Q: The target is a CdiI immunity protein domain-containing protein from Enterobacterales: MDKNIEKPCELDNLVIIYFGQDCDIFDENCDFDNLLNEYLNTSSAFSLRMLLANLSELNGQSDRYEVLLGRYNGEFAPERWGLTAQEWLDIVNQRLIDYMHEKGYSTELSHF

The starting antibody Fv, numbered sequentially along each chain, is: VH: QVQLQQSGPRLVRPSQTLSLTCAISGDSVSNRRASWSWIRQSPSRGLEWLGRTYLGKKRRDDYAVSVKSRITVNPDTSRNQFTLQLNSVTPEDTALYYCARILYTPAEGAGPFDYWGQGTLVTVSS VL: QSALTQPASVSGSPGQSITISCTGTSSDIGKYFYISWYQQHPDKAPKVLLYEVSKRGSGVSSRFSGSKSGNTASLTISGLQAEDQADYHCSSYAGGYTWVFGGGTKLTVL

Folding the sequences together gives this model.
């Protein structure tokens, strides 16, 4: 993930809005699984491929957790769900891939 | 469909408290998919976001750094409205005040300020 | 002053394209995509034109387009018309559930 964000970043919607301080917009109890399901079930195939691209770029960086924390400073708080930054990122990435496969969406990023 | 109707005094003396009301029709101040803001406009500063209130499971309020020591935004569910209270005003608080809504949607996350009140010009002068 | 910098005024002739800039910092426009543009005619409240950099609000003409690069967002109006004469405001999410606005730009159609 680039330090200077030149393109729309779908990860922003997920982190700031769905998993932000107002998470009860999408689930009354801010349950991790319910929030993630709501995001996945309401996002277009294009948006999910954008998120996959964002996560792939981030995961290719040796300092990925510092990049994630630096970008969202204070707004990213995985401890609210008893998770580390690594656990949060791993769960989201795996759930995204599994969901896209289940729906038959392409996970190919060569044309992004 | 959604309308925001403002009311409140147009003249406030320095050091007093500015109080404005925004009445909501076509939506609820307790809508869990919305937050409610005050924004002001002056020739020298343009538009300036002041703060918001959000009635989710817990009430949350966020304020601009420039006014956070003096501002309160209060929701009122019984009257379906929200208010601005700005303490210790000076002539620099003279502005056209707007209330506005942000709607959150699953497909687009945070929307823009999609509905605005009609504006209330408040003059702070002795 | 305003947190985001816009030119005080721009002008153009009918049929031309014009671009209005909105420059912020790495803590707002340079960081986030919750960037919006509003059109304001005299004595009226602002009305949304664009949000999330380039998405058009309901009923907004495709003559309005948006982009960003680095710390600068841009609104472009193509095929300029007399009714486009108005004030234009940019806004950005600024972290911590706060928003900032530009100082506004007066567009004159000559």
């Amino acid at each position: 993930m680039d330090k200077n964000i030149e393109k729309p970043c779908e990860l922003d919607n997920l982190v700031i809005i769905y998993f932000g301080q107002d998470c009860d917009i999408f689930d009354e109890n801010c349950d991790f699984d319910n929030l993630l399901n709501e995001y996945l079930n309401t996002s277009s195939a294009f948006s999910l491929r954008m998120l996959l691209a964002n996560l792939s770029e981030l995961n290719g960086q040796s300092d990925r957790y510092e990049v994630l924390l630096g970008r969202y400073n204070g707004e990213f708080a995985p401890e609210r769900w008893g998770l580390t930054a690594q656990e949060w990122l791993d769960i989201v990435n795996q759930r995204l891939i599994d969901y896209m496969h289940e729906k038959g969406y392409s996970t190919e990023l060569s044309h992004f | 469909q959604v309308q925001l109707q403002q009311s409140g005094p147009r003249l406030v003396r320095p050091s007093q408290t500015l109080s404005l009301t925004c009445a909501i029709s076509g939506d609820s101040v307790s809508n869990r998919r919305a937050s409610w803001s005050w924004i002001r406009q002056s020739p020298s500063r343009g538009l300036e976001w002041l703060g918001r209130t959000y009635l989710g499971k817990k009430r949350r309020d966020d304020y601009a750094v420039s006014v956070k020591s003096r501002i309160t935004v209060n929701p009122d569910t019984s009257r379906n409205q929200f208010t601005l209270q700005l303490n210790s005003v000076t002539p620099e608080d003279t502005a056209l005040y707007y209330c506005a809504r942000i709607l959150y949607t699953p497909a687009e996350g945070a929307g823009p300020f999609d509905y605005w009140g009609q504006g209330t010009l408040v003059t702070v002068s002795s | 002053q305003s947190a985001l910098t816009q030119p005080a005024s721009v002008s153009g002739s009918p049929g031309q394209s014009i671009t209005i800039s909105c420059t912020g910092t790495s803590s707002d426009i340079g960081k986030y995509f919750y960037i919006s543009w509003y059109q304001q005619h005299p004595d009226k409240a602002p009305k949304v034109l664009l949000y999330e950099v380039s998405k058009r609000g309901s009923g907004v003409s495709s003559r309005f387009s948006g982009s960003k690069s680095g710390n600068t967002a841009s609104l472009t109006i193509s095929g300029l018309q007399a009714e486009d004469q108005a004030d234009y405001h940019c806004s950005s999410y600024a972290g911590g559930y706060t928003w900032v606005f530009g100082g506004g730009t007066k567009l004159t159609v000559l």

A: Every structure and effect here comes from comparing computed predictions, not from measurement.

Q: How would heavy-chain R32Q change engagement with the target?

A: It greatly weakens predicted engagement. In CDR-H1, R32 hydrogen-bonds to the backbone of target D24. The shorter, uncharged glutamine may fail to hold this acidic stretch, though the variant has no reliable pose.

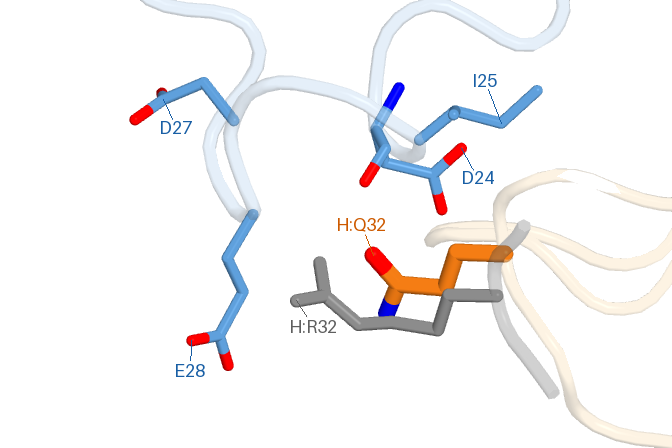
Heavy-chain R32Q is overlaid on the earlier pose, with the old side chain gray, the new one orange, and target D24, I25, D27 and E28 blue. Only one of the repeated predictions is pictured each time, with dashes for its possible hydrogen bonds; some don't hold up in repeat predictions, and the text doesn't count them.

Q: Is heavy-chain R52G a poorer binder than the reference, the best design so far?

A: Yes, it is predicted to be far poorer, with its placement uncertain. Glycine cannot replace the salt bridge from this CDR-H2 arginine to target D22, a likely anchor.

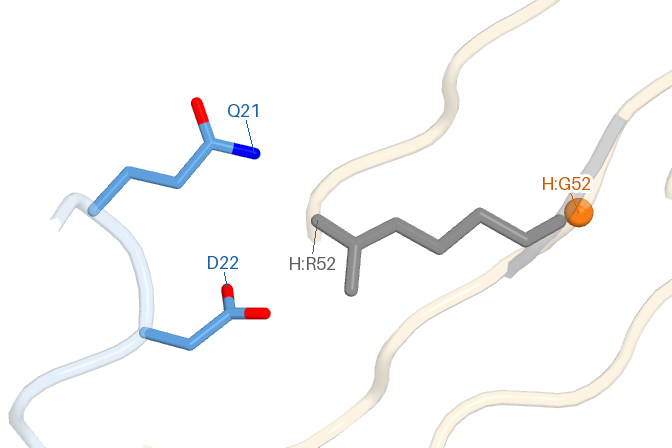
Heavy-chain R52G is overlaid on the earlier pose beside target Q21 and D22.

Q: Does heavy-chain G56Y bind less well than the reference?

A: Yes, far less well in the prediction. This CDR-H2 glycine only grazes target D24. A bulky ring may crowd or distort the loop, but no dependable pose confirms that.

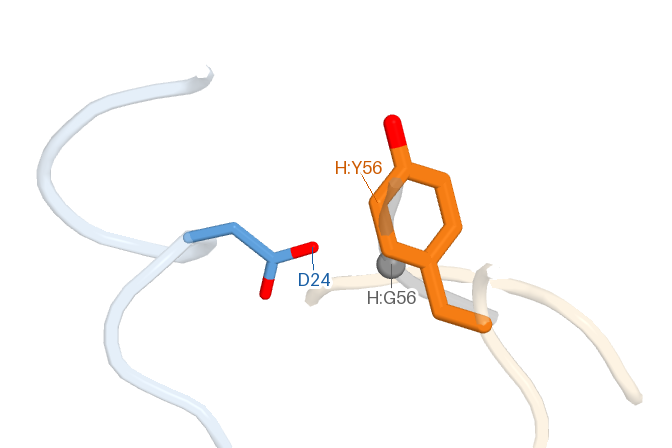
Heavy-chain G56Y is shown with target D24.

Q: What happens to binding with heavy-chain P106W plus light-chain Y97N?

A: Predicted binding drops sharply. In CDR-H3, P106 rests against target F26 and T42, and its backbone hydrogen-bonds to target Y18. In CDR-L3, Y97 hydrogen-bonds to the target backbone at I16 and Q21. The variant cannot be placed reliably, and either mutation could be responsible.

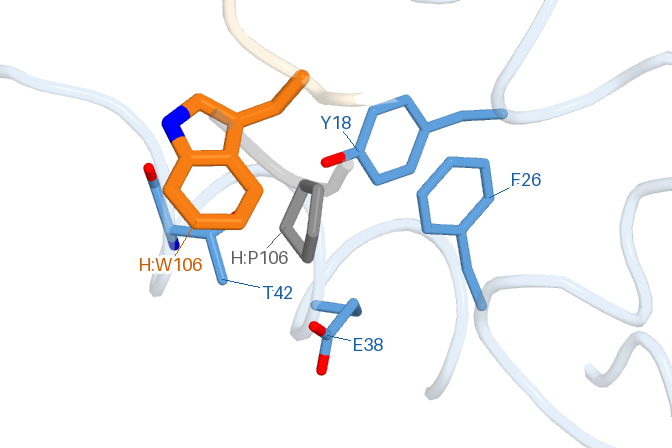
Heavy-chain P106W is shown with target Y18, F26, E38 and T42.

Q: How would light-chain Y97R change engagement?

A: Modelled engagement stays about the same, so the start remains the reference. Arginine trades tyrosine's hydrogen bonds for a salt bridge with target D22, while heavy-chain R60 loses its hold on target Q21. The gain and losses may cancel.

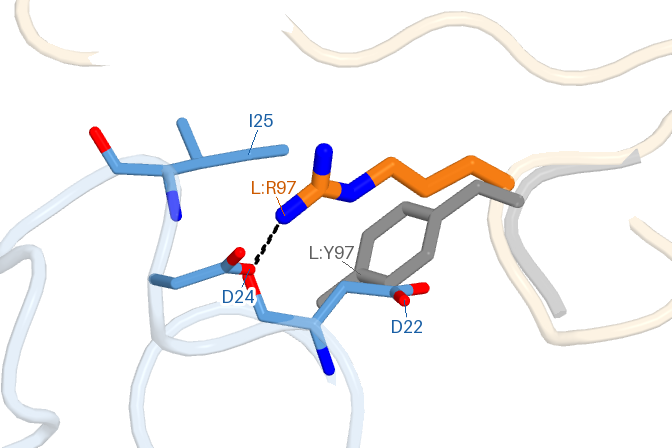
Light-chain Y97R appears near target D22, D24 and I25, with the old binder overlaid on the new pose.

Q: Is heavy-chain K57G with light-chain Y32F a poorer binder?

A: No, it is predicted to be roughly equivalent, and neither mutation is kept. Position 57 in CDR-H2 hydrogen-bonds to target D24 through its backbone, as glycine still does. In CDR-L1, phenylalanine loses tyrosine's hydrogen bond to target E75 but stays against target I16 and also meets D12, R71 and Y72, perhaps compensating.

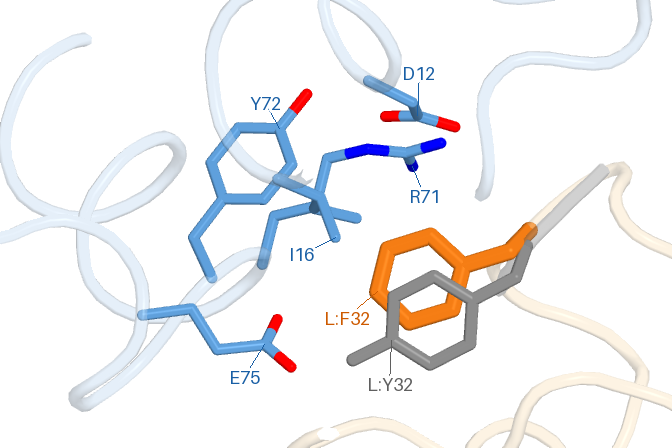
Light-chain Y32F is shown with target D12, I16, R71, Y72 and E75.

Q: Does heavy-chain G109Y with light-chain Y97E bind less well?

A: Yes, computed binding is much weaker, with no trustworthy pose. G109 in CDR-H3 brushes target N13 and I17, where tyrosine may not fit. Glutamate at light-chain 97 removes a ring and could repel the acidic target surface. This trial cannot separate the two.

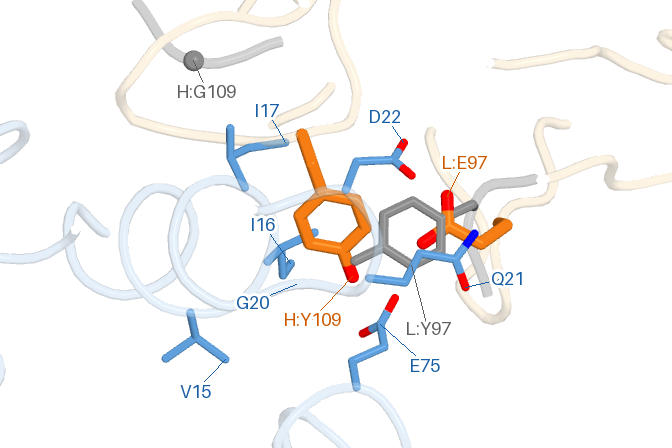
Light-chain Y97E and heavy-chain G109Y are overlaid on the earlier pose near target I16, I17, Q21, D22 and E75.

Q: Suppose heavy-chain E108R accompanies light-chain Y97R. What happens?

A: Expected binding falls steeply, and the pose is unresolved. Y97R alone is tolerated, which implicates E108R or the pairing. E108 in CDR-H3 hardly reaches target N13, so its contacts don't explain the loss.

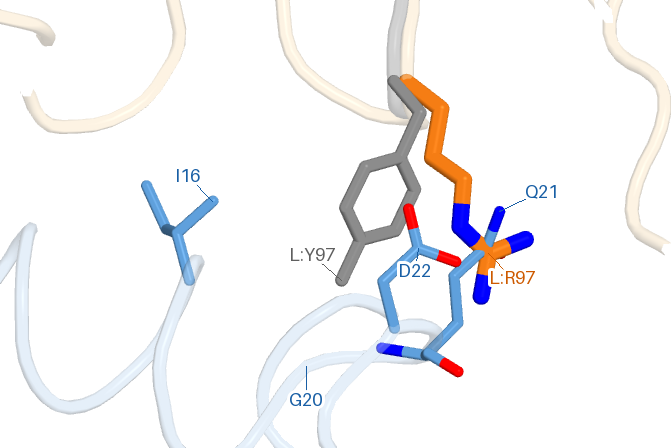
Light-chain Y97R is overlaid on the earlier pose near target I16, G20, Q21 and D22.

Q: How would heavy-chain A110I change engagement?

A: It strengthens predicted engagement and becomes the reference. Both side chains at this CDR-H3 position lie against I17 on a target helix, but the larger isoleucine probably covers that hydrophobic residue better. Light-chain Y34 trades its contact with target I17 for D12, and heavy-chain R32 gains one with target E28.

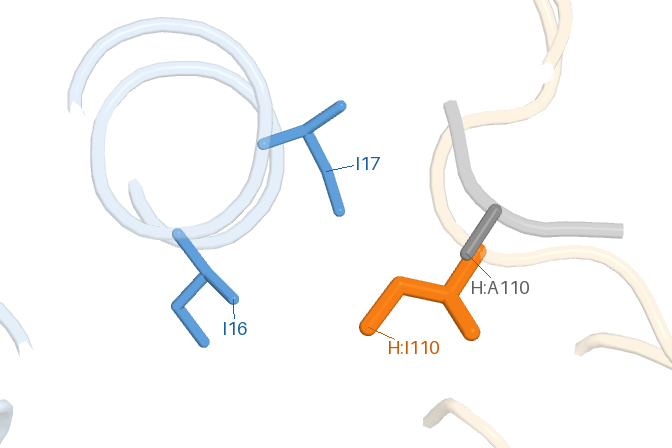
Heavy-chain A110I is shown with target I16 and I17.

Q: Does adding heavy-chain R33W and light-chain Y93N make a poorer binder?

A: Yes, a much poorer one by prediction, without a settled pose. R33 in CDR-H1 only skims target I25 and F26, whereas Y93 in CDR-L3 presses against target I16 and hydrogen-bonds to E75. Asparagine probably cannot do both jobs, though tryptophan's bulk may also matter.

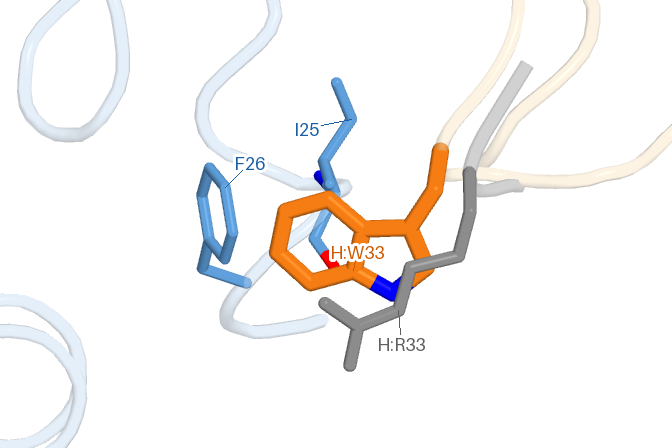
Heavy-chain R33W is overlaid on the earlier pose beside target I25 and F26.

Q: Suppose heavy-chain G109E goes in. What happens?

A: Predicted binding decreases. Where glycine makes little contact, glutamate lies against target N13 and I17 and hydrogen-bonds to N13. It also approaches target E10, and that repulsion may outweigh the gains. Light-chain contacts with target E6 disappear too.

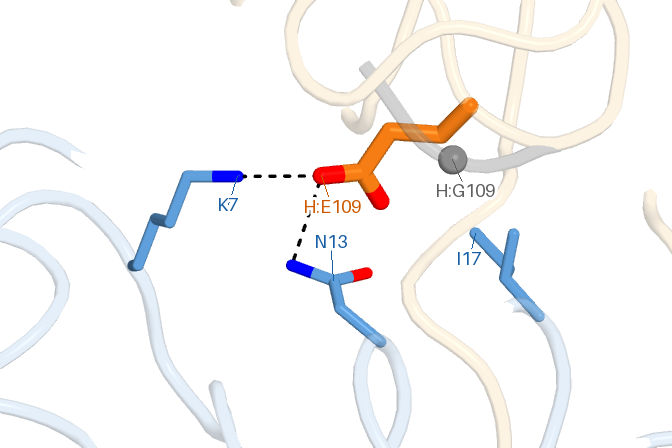
Heavy-chain G109E is shown with target K7, N13 and I17.

Q: Does heavy-chain R60T with light-chain E52Y bind less well?

A: No, it is predicted to bind better, and both join the reference. In CDR-H2, threonine replaces arginine's salt bridges to target D22 and D24 with a hydrogen bond to D22. Position 52 in CDR-L2 stays marginal, brushing target E10 instead of N13. Heavy-chain R33 gains a hydrogen bond to the backbone of target I25, which may help, but neither mutation can be credited alone.

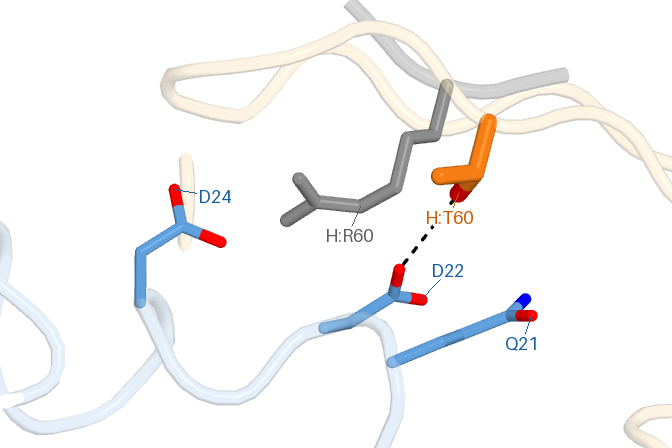
Heavy-chain R60T is shown with target Q21, D22 and D24.

Q: How would light-chain Y32K change engagement?

A: It weakens modelled engagement severely, leaving no credible pose. The tyrosine rests on target I16. Since phenylalanine is tolerated in the earlier paired trial, this hydrophobic spot seems to suit a ring better than a flexible, charged side chain.

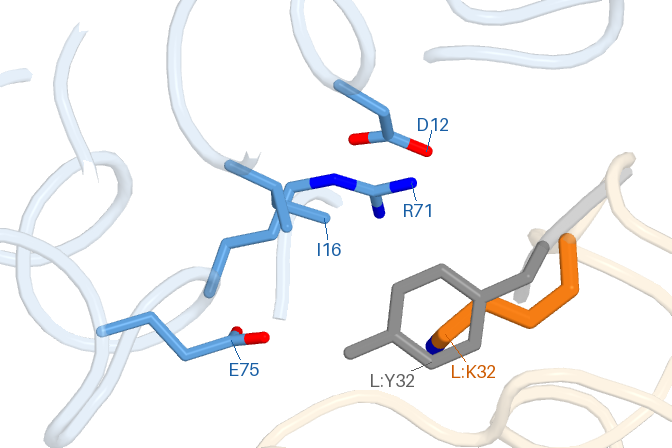
Light-chain Y32K is overlaid on the earlier pose near target D12, I16, R71 and E75.

Q: Is light-chain F33D a poorer binder than the reference?

A: No, it is a better predicted binder and is carried forward. This CDR-L1 phenylalanine now lies against target K7 and P8, whereas aspartate meets target I5. A negative charge near K7 might help, but no salt bridge appears, and the contacts leave the gain unexplained.

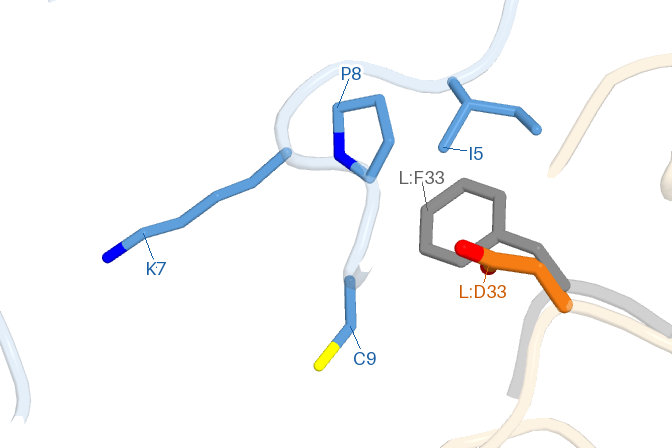
Light-chain F33D is shown with target I5, K7, P8 and C9.

Q: What happens with heavy-chain A107G plus light-chain Y52E?

A: Computed binding increases, and both are kept. In CDR-H3, A107 has no lasting target contact, while glycine grazes target Y18 and T42. Restoring light-chain E52 exchanges tyrosine's contact with target I5 for a faint one with N13. Glycine may let its loop settle more easily, but neither effect is isolated.

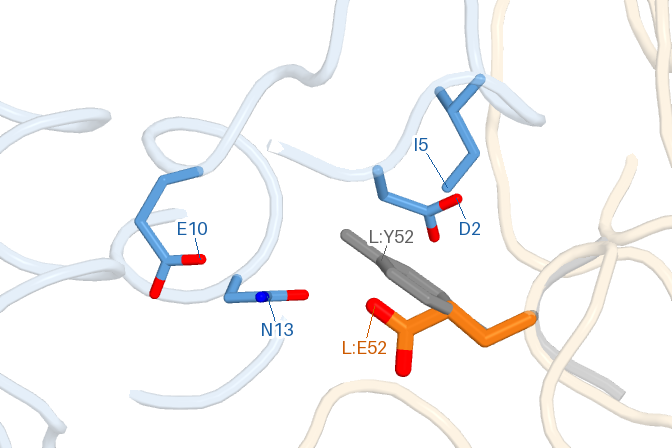
Light-chain Y52E is shown with target D2, I5, E10 and N13.

Q: Which design ranks best overall?

A: The one carrying heavy-chain R60T, A107G and A110I with light-chain F33D. Its interface is confidently modelled, and it is predicted to bind far better than the start.

Its sequence is: VH: QVQLQQSGPRLVRPSQTLSLTCAISGDSVSNRRASWSWIRQSPSRGLEWLGRTYLGKKRTDDYAVSVKSRITVNPDTSRNQFTLQLNSVTPEDTALYYCARILYTPGEGIGPFDYWGQGTLVTVSS VL: QSALTQPASVSGSPGQSITISCTGTSSDIGKYDYISWYQQHPDKAPKVLLYEVSKRGSGVSSRFSGSKSGNTASLTISGLQAEDQADYHCSSYAGGYTWVFGGGTKLTVL

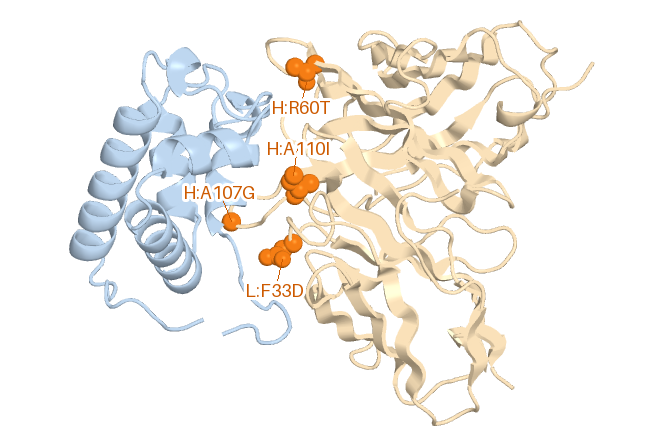
The final complex shows the target in pale blue, the binder in pale orange, and side chains that differ from the start as orange spheres.

Q: What does this target want from a binder?

A: The predictions favor polar partners for target Q21, D22 and D24: arginines at heavy-chain 32 and 52, supported by heavy-chain Y54, T60 and D62. They favor hydrophobic cover for target I16 and I17, from isoleucine at heavy-chain 110 and aromatic rings at light-chain 32 and 93, with Y93 also hydrogen-bonding to target E75. Light-chain 97 accepts tyrosine or arginine. Heavy-chain Y104 and P106 cover target I25, F26 and T42, though neither is tested alone.

At the edges, they favor aspartate over phenylalanine at light-chain 33, and glycine at heavy-chain 56, 109 and possibly 107. They argue against removing either anchoring arginine, adding bulk at heavy-chain 56, putting lysine at light-chain 32, or bringing a negative charge toward target E10 from heavy-chain 109.